# Mutating a minibinder against a histidine triad protein

A leucine on the target's last helix lies amid a cluster of the binder's hydrophobic side chains. The target is a histidine triad (HIT) protein from Alphaproteobacteria, and the site extends from this helix across the end of another to a charged loop.

Target sequence: MNFELHPKLNEDTIFIHDFSLSRLLLIKDANFKWFVLVPRVEGLREIIDLNEEERILLFKEICDISEFLKQSYSPYKLNIAAIGNIVEQLHIHIILRYKDDPLYPNPVWGNNLPKKEYTSAEIELIINLIKQRFA

Starting binder, 73 residues: QKEFKSVEELKEFAKEAIRYLTDLLNEGVEDYEAGVKSGNPDAAANLARVAKSVVVEGQAFKPLVKESYAKLQ

Modelled complex:
């Protein structure tokens, strides 16, 4: 039984780190520090498809990375959501929001904002910042 | 996660990382100046946030370069 990341999610993200349960990814849009956690369990669509132990572990991982991102980047707000109509594989968004980000106070969905590319240098710095904390 | 194939590749990455961090700070200062001119009450807090991001990401830079250089030896 093998976990596989949904192809569209794989195409749209950069791998950051694997926690005990979840894979942490970065959405390829530098307008936001937009992370996604994907529990590495086959066949999940909804949070309620996880058993109780898995839900507890998922929530712990959400909180662990969220606390670190808050401490590191001082966002005005976090948006944490399980929105996935196009990619139905269960994934949890963790999005750093600032009063001066391009869409505040609107959600990051439902707009025509052009995507901004991350540079390779920026990606590697983010990966290594997280690796130093959680590896 | 990137593995460097040569000291020259690592050197080029380091230059690009420094450029990125410098650009981030310069953009933050420009935004601060515009914010002061327009009366944005959050101008100073926004610059402080950008400066913190530069420091935090810069802290990852040093061990990344040290570890990468050691692997090339």
């Amino acid at each position: 039984m093998n976990f596989e990341l949904h192809p569209k999610l794989n195409e749209d993200t950069i791998f950051i780190h694997d926690f005990s349960l979840s894979r942490l990814l970065l959405i390829k849009d530098a307008n936001f520090k937009w992370f996604v956690l994907v529990p590495r369990v086959e066949g999940l669509r909804e949070i309620i498809d996880l058993n109780e132990e898995e839900r507890i572990l998922l929530f712990k991982e959400i909180c662990d990375i969220s606390e670190f991102l808050k401490q590191s980047y001082s966002p005005y707000k976090l948006n944490i959501a399980a929105i996935g109509n196009i990619v139905e594989q269960l994934h949890i968004h963790i999005i750093l929001r600032y009063k001066d980000d391009p869409l505040y106070p609107n959600p990051v969905w439902g707009n025509n904002l052009p995507k901004k590319e991350y540079t390779s240098a920026e990606i590697e710095l983010i990966i290594n910042l997280i690796k130093q904390r959680f590896a | 996660q990137k593995e460097f194939k040569s000291v020259e590749e690592l050197k080029e990455f380091a230059k690009e990382a420094i450029r990125y961090l410098t650009d981030l700070l310069n953009e933050g200062v420009e935004d601060y100046e515009a914010g002061v001119k327009s009366g944005n009450p959050d101008a100073a807090a926004n610059l402080a946030r950008v400066a913190k991001s530069v420091v935090v990401e810069g802290q990852a830079f040093k061990p990344l370069v040290k570890e990468s250089y050691a692997k090339l030896q």

The leucine is target L125, and binder Y20, L21 and F61 surround it. All structures and binding outcomes here are computed, not measured. Each trial mutates the best design so far, the incumbent, and is judged against it.

## Trial 1: R19E

Does R19E damage the interface between this binder and the target? No, binding is predicted to hold. Position 19 lies on the binder's first helix, where neither arginine nor glutamate keeps a lasting contact with the target. That probably explains why the charge reversal is tolerated. The starting design remains the incumbent.

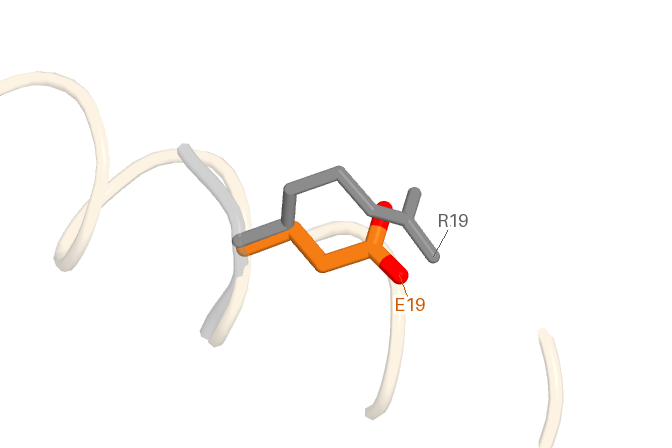
R19E, with the old side chain gray and the new one orange; target residues, blue in close-ups, are too distant to appear here. Only one of the repeated predictions is pictured each time, with dashes for its possible hydrogen bonds; only those that persist from model to model count as bonds in the text.

## Trial 2: Q1S

Can Q1S be regarded as beneficial for engagement of the target? No, it is modelled as inconsequential. In the binder's opening loop, glutamine rests against target I127 and K131 and hydrogen-bonds to N128. The shorter serine only grazes target E124 and I127, which suggests that these contacts at the chain's end are worth little. The incumbent stays.

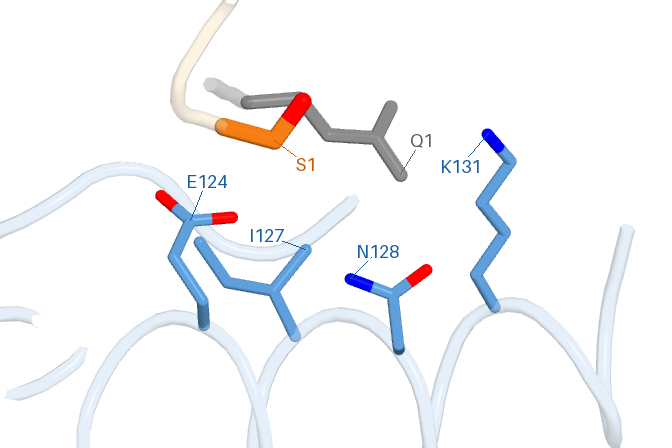
Q1S beside target E124, I127, N128 and K131.

## Trial 3: S53T

Is S53T likely to strengthen binding? Yes, that is the prediction. Serine, on the binder's second helix, hardly reaches target Y73, whereas threonine settles against it. The added methyl group plausibly fills a small gap beside the ring. Binder K71 also comes near the like-charged target K131, but the design still comes out ahead, and S53T is carried forward.

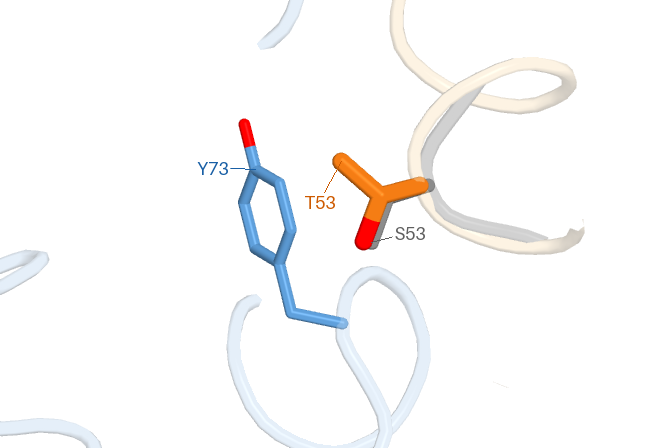
S53T beside target Y73.

## Trial 4: R49H

How does R49H change affinity for the target? It is predicted to raise it. Arginine, on the second helix, leans on target Y98 and forms a salt bridge with D100. Histidine lies against both and hydrogen-bonds to D100. Nearby, binder K52 gains contact with target S72 and Y73, and binder V56 with Y73.

A compact polar ring may let the helix seat more closely, repaying the loss of the salt bridge. R49H joins the incumbent.

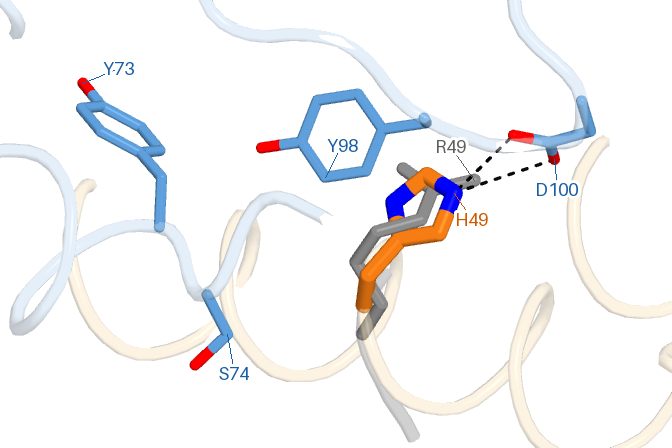
R49H with target Y73, S74, Y98 and D100.

## Trial 5: K52Q

Does K52Q harm the interface? No, binding is expected to hold. Lysine, on the second helix, hydrogen-bonds to target S74 and the backbone of Q71 while lying along S72 and Y73. Glutamine bonds to the S72 backbone instead and stays against Y73. One long hydrogen-bond donor apparently substitutes for another, even without the charge. The incumbent keeps K52.

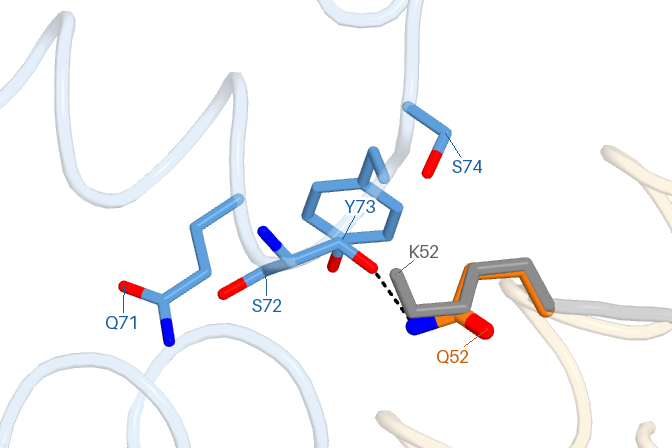
K52Q with target Q71, S72, Y73 and S74.

## Trial 6: Y20R and K52D

Can Y20R and K52D together be regarded as beneficial? No, they are predicted to be severely detrimental. On the first helix, arginine trades tyrosine's packing against target E122 and L125 for a salt bridge to E122, and approaches the positive target K116. Aspartate at binder position 52 holds on to target S74 but loses Q71, S72 and Y73. Binder E16 gains contact with target A121, while binder H49 stops nestling against target D100.

Lost packing in both regions could explain the drop, but the blame cannot be divided between the mutations. Neither is kept.

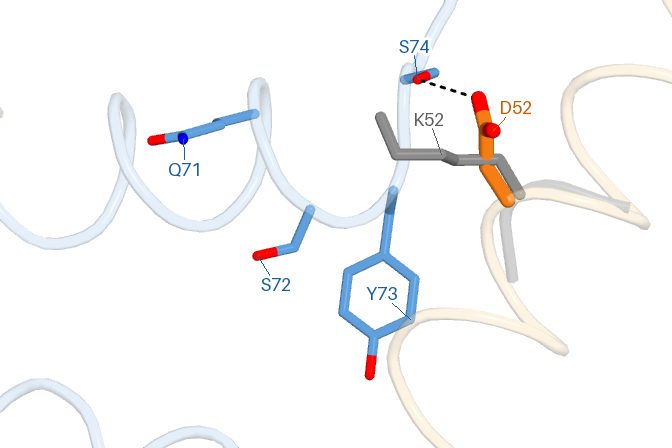
K52D with target Q71, S72, Y73 and S74.

## Trial 7: E16L

Is E16L likely to strengthen binding? No, the computed effect is neutral. Glutamate and leucine alike only brush target A121 from the binder's first helix. A hydrophobic side chain generally pays when it becomes buried, and this one seems too peripheral for that. The incumbent is unchanged.

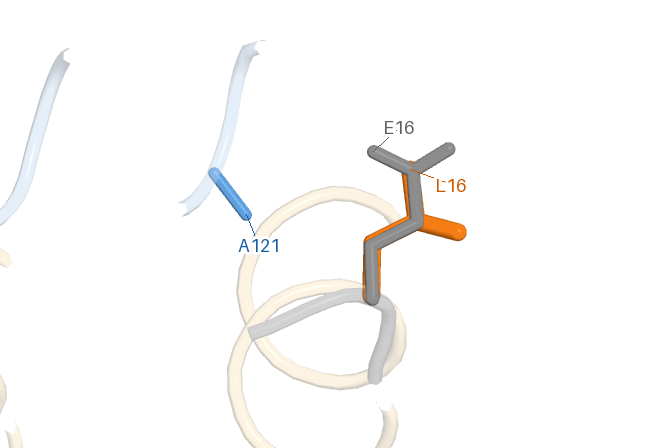
E16L beside target A121.

## Trial 8: Q1S and V56T

How do Q1S and V56T change affinity? Together they raise it in the model. Serine at position 1 gives up a hydrogen bond to target K131 and merely skims E124 and I127. On the second helix, threonine preserves valine's fit against target S72, Y73 and L129 and adds a hydrogen bond to the S72 backbone. Elsewhere, binder A60 meets target L125, binder E57 nears the like-charged target E122, and binder K52 loses its bond to target S74.

Q1S alone is neutral in the starting design, so V56T, which supplies a hydroxyl with little change of shape, is the likelier cause. Both mutations are carried forward.

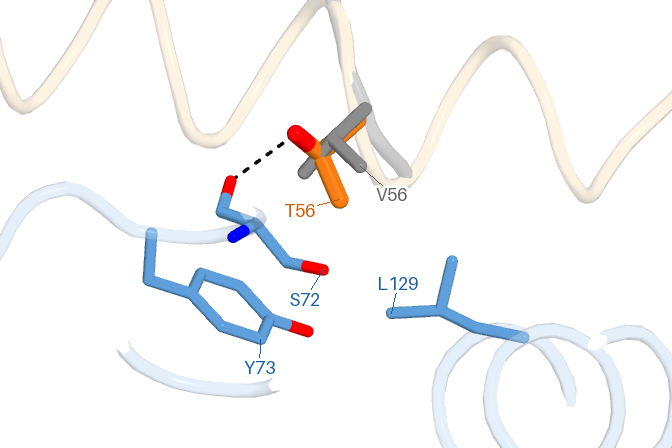
V56T with target S72, Y73 and L129.

## Trial 9: Q59F and L64Y

Do Q59F and L64Y damage the interface? Yes, predicted binding suffers. Both sit on the second helix. Q59 has no stable partner on the target, and phenylalanine scarcely reaches target Q132. Tyrosine at 64 retains leucine's contacts with target E124 and N128 and adds a hydrogen bond to E124. Binder A60 gains a backbone hydrogen bond to target Q132 but parts from L125.

The bulky rings may nudge the helix off L125, though neither is tested alone. The incumbent stands.

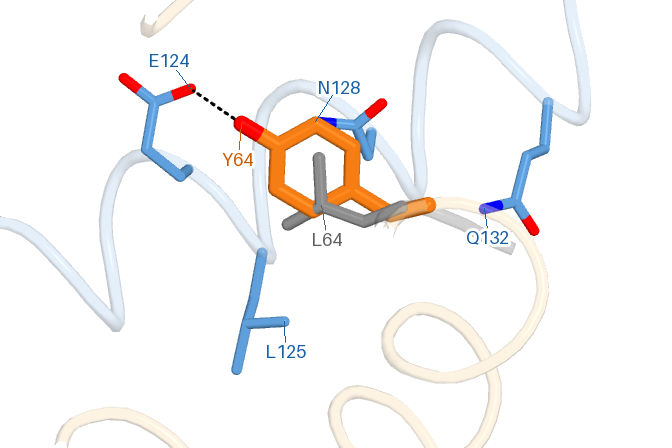
L64Y with target E124, L125, N128 and Q132.

## Trial 10: N46R and H49Y

Can N46R with H49Y be considered helpful for engaging the target? No, the pair is modelled as detrimental. At position 46 on the second helix, arginine touches target D100 as asparagine does and adds a salt bridge. Tyrosine at 49 keeps the contact with target Y98 and a hydrogen bond to D100, but no longer sits snugly against D100.

The larger side chains may fit this loop poorly despite the charge pairing, and either could be responsible. Both are dropped.

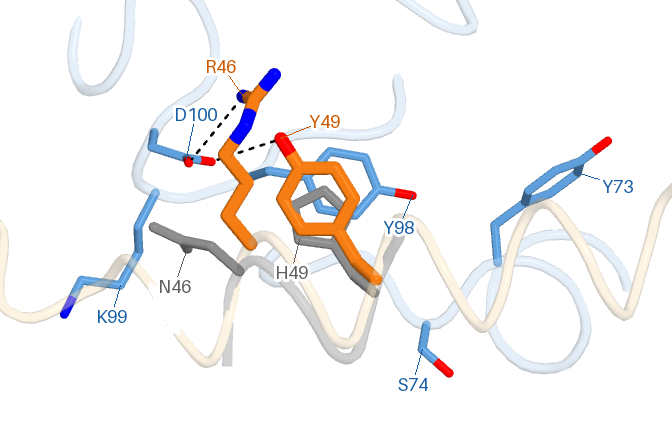
H49Y and N46R with target Y73, S74, Y98, K99 and D100.

## Trial 11: Y20H

Is Y20H likely to tighten binding? No, it is predicted to be neutral. Tyrosine hydrogen-bonds to target E122 and lies against E122 and L125. Histidine keeps only the packing with E122, and binder L21 also slips away from target L125. The contacts do not explain why these losses cost so little. The incumbent retains Y20.

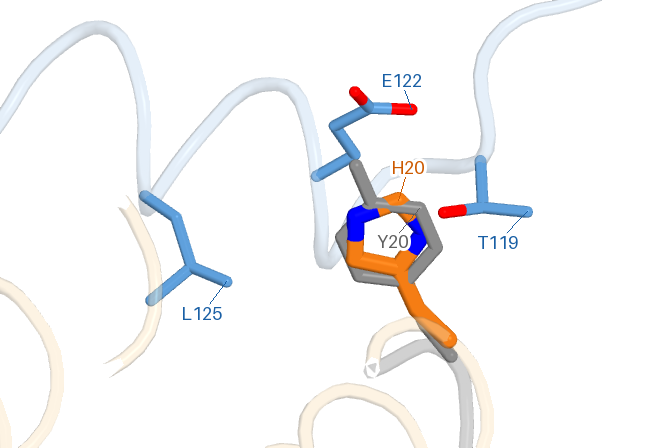
Y20H with target T119, E122 and L125.

## Trial 12: A60S

What does A60S do to affinity? It is expected to leave it about the same. Alanine, on the second helix, tucks against target L125 and L129, and its backbone hydrogen-bonds to target N128. Serine keeps all this and adds bonds to N128 and to the backbones of both leucines. These may only repay the cost of stripping water from the hydroxyl. A60 stays.

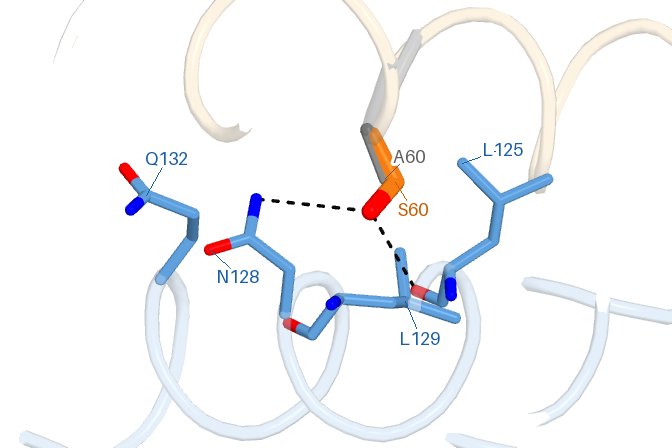
A60S with target L125, N128, L129 and Q132.

## Trial 13: E67A

Does E67A weaken the interface? No, modelled binding holds. Alanine, late in the second helix, loses glutamate's salt bridge to target K131 and finds no new partner. Binder L21 leaves target L125, while binder K71 is no longer close to target K131. Relief of that repulsion may offset the losses, or the bridge may simply be worth little. The mutation is not kept.

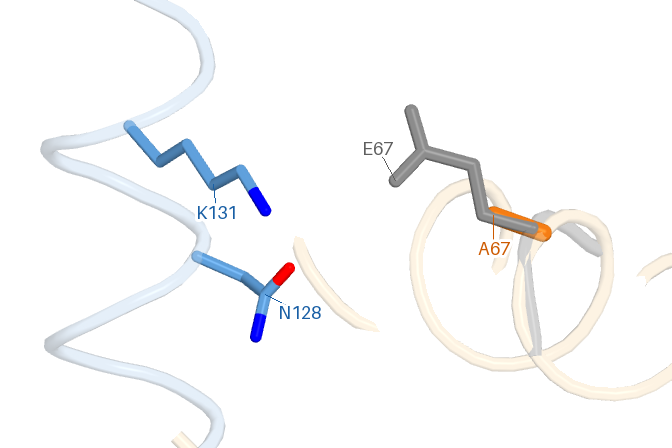
E67A with target N128 and K131.

## Trial 14: F61L

Can F61L be regarded as beneficial? Yes, it is predicted to improve engagement. Both side chains reach from the second helix to target L125. With leucine, binder E57 also rests against target E122, and binder E67 hydrogen-bonds to target Q132. The smaller hydrophobic residue may let its neighbours settle closer, although its own contact reveals no advantage. F61L enters the incumbent.

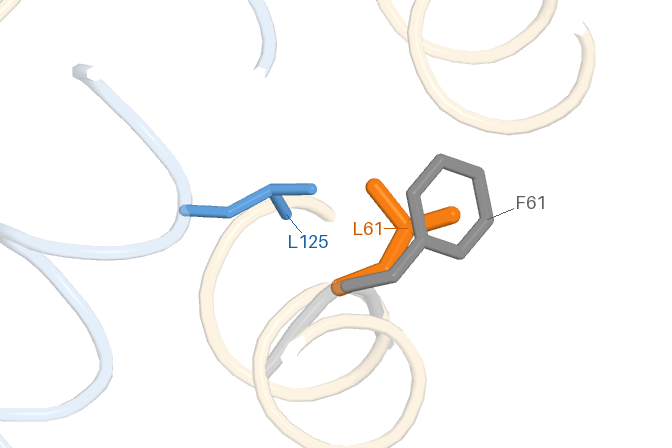
F61L beside target L125.

## Trial 15: H49F

Is H49F likely to strengthen binding? No, it is predicted to weaken it. Phenylalanine stays against target Y98 and picks up S74 and Y76, but abandons both the packing and the hydrogen bond with D100. Its ring has no donor to offer the carboxylate, and the extra surface apparently does not compensate. The incumbent keeps H49.

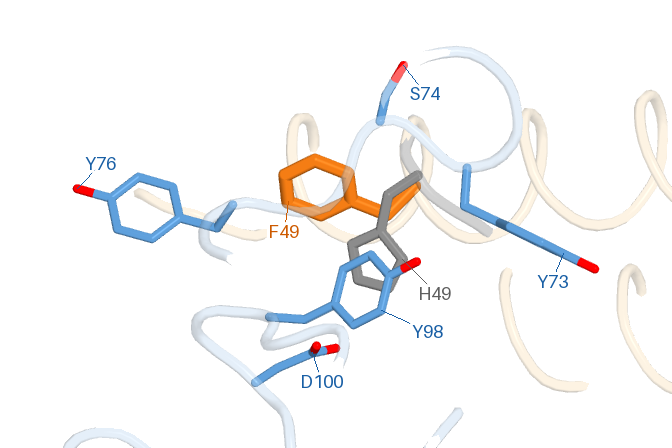
H49F with target Y73, S74, Y76, Y98 and D100.

## Trial 16: N46Y

How does N46Y change affinity? It lowers the computed affinity. Asparagine touches target D100, and tyrosine spreads across both K99 and D100. However, binder D42 loses its salt bridge to target K99, and binder H49 and T53 lose their packing against target D100 and Y73, respectively. The large ring probably disturbs more than it adds. N46 is retained.

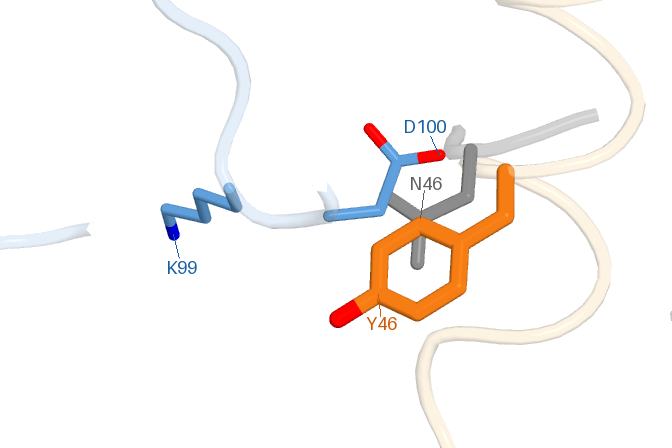
N46Y with target K99 and D100.

## The resulting design

The best design is the incumbent from trial 14, carrying Q1S, R49H, S53T, V56T and F61L. It is predicted to bind far better than the start, and its interface is modelled with confidence.

Final binder sequence: SKEFKSVEELKEFAKEAIRYLTDLLNEGVEDYEAGVKSGNPDAAANLAHVAKTVVTEGQALKPLVKESYAKLQ

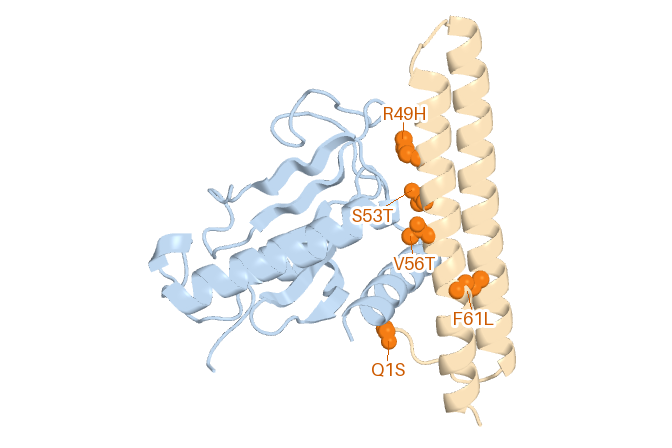
The final complex, with the target pale blue, the binder pale orange and side chains that differ from the start as orange spheres.

## What this target wants from a binder

The predictions favor a closely fitting second helix with compact side chains. At the target's Y98 to D100 loop, they prefer histidine at binder position 49, which both packs and hydrogen-bonds, alongside the modest N46, while binder D42 pairs with target K99. Around target S72 and Y73, they favor threonine at binder positions 53 and, probably, 56, with a long donor, lysine or glutamine, at 52. Over target L125, they prefer leucine to phenylalanine at binder position 61, amid Y20, L21 and a small residue at 60.

Binder positions 1, 16, 19 and 67 appear indifferent to the mutations tried. The predictions argue against bulk at 46, a nonpolar ring at 49, and the pairs N46R with H49Y, Q59F with L64Y and especially Y20R with K52D. An added hydrogen bond or salt bridge is no guarantee of better predicted binding, particularly when nearby packing is lost.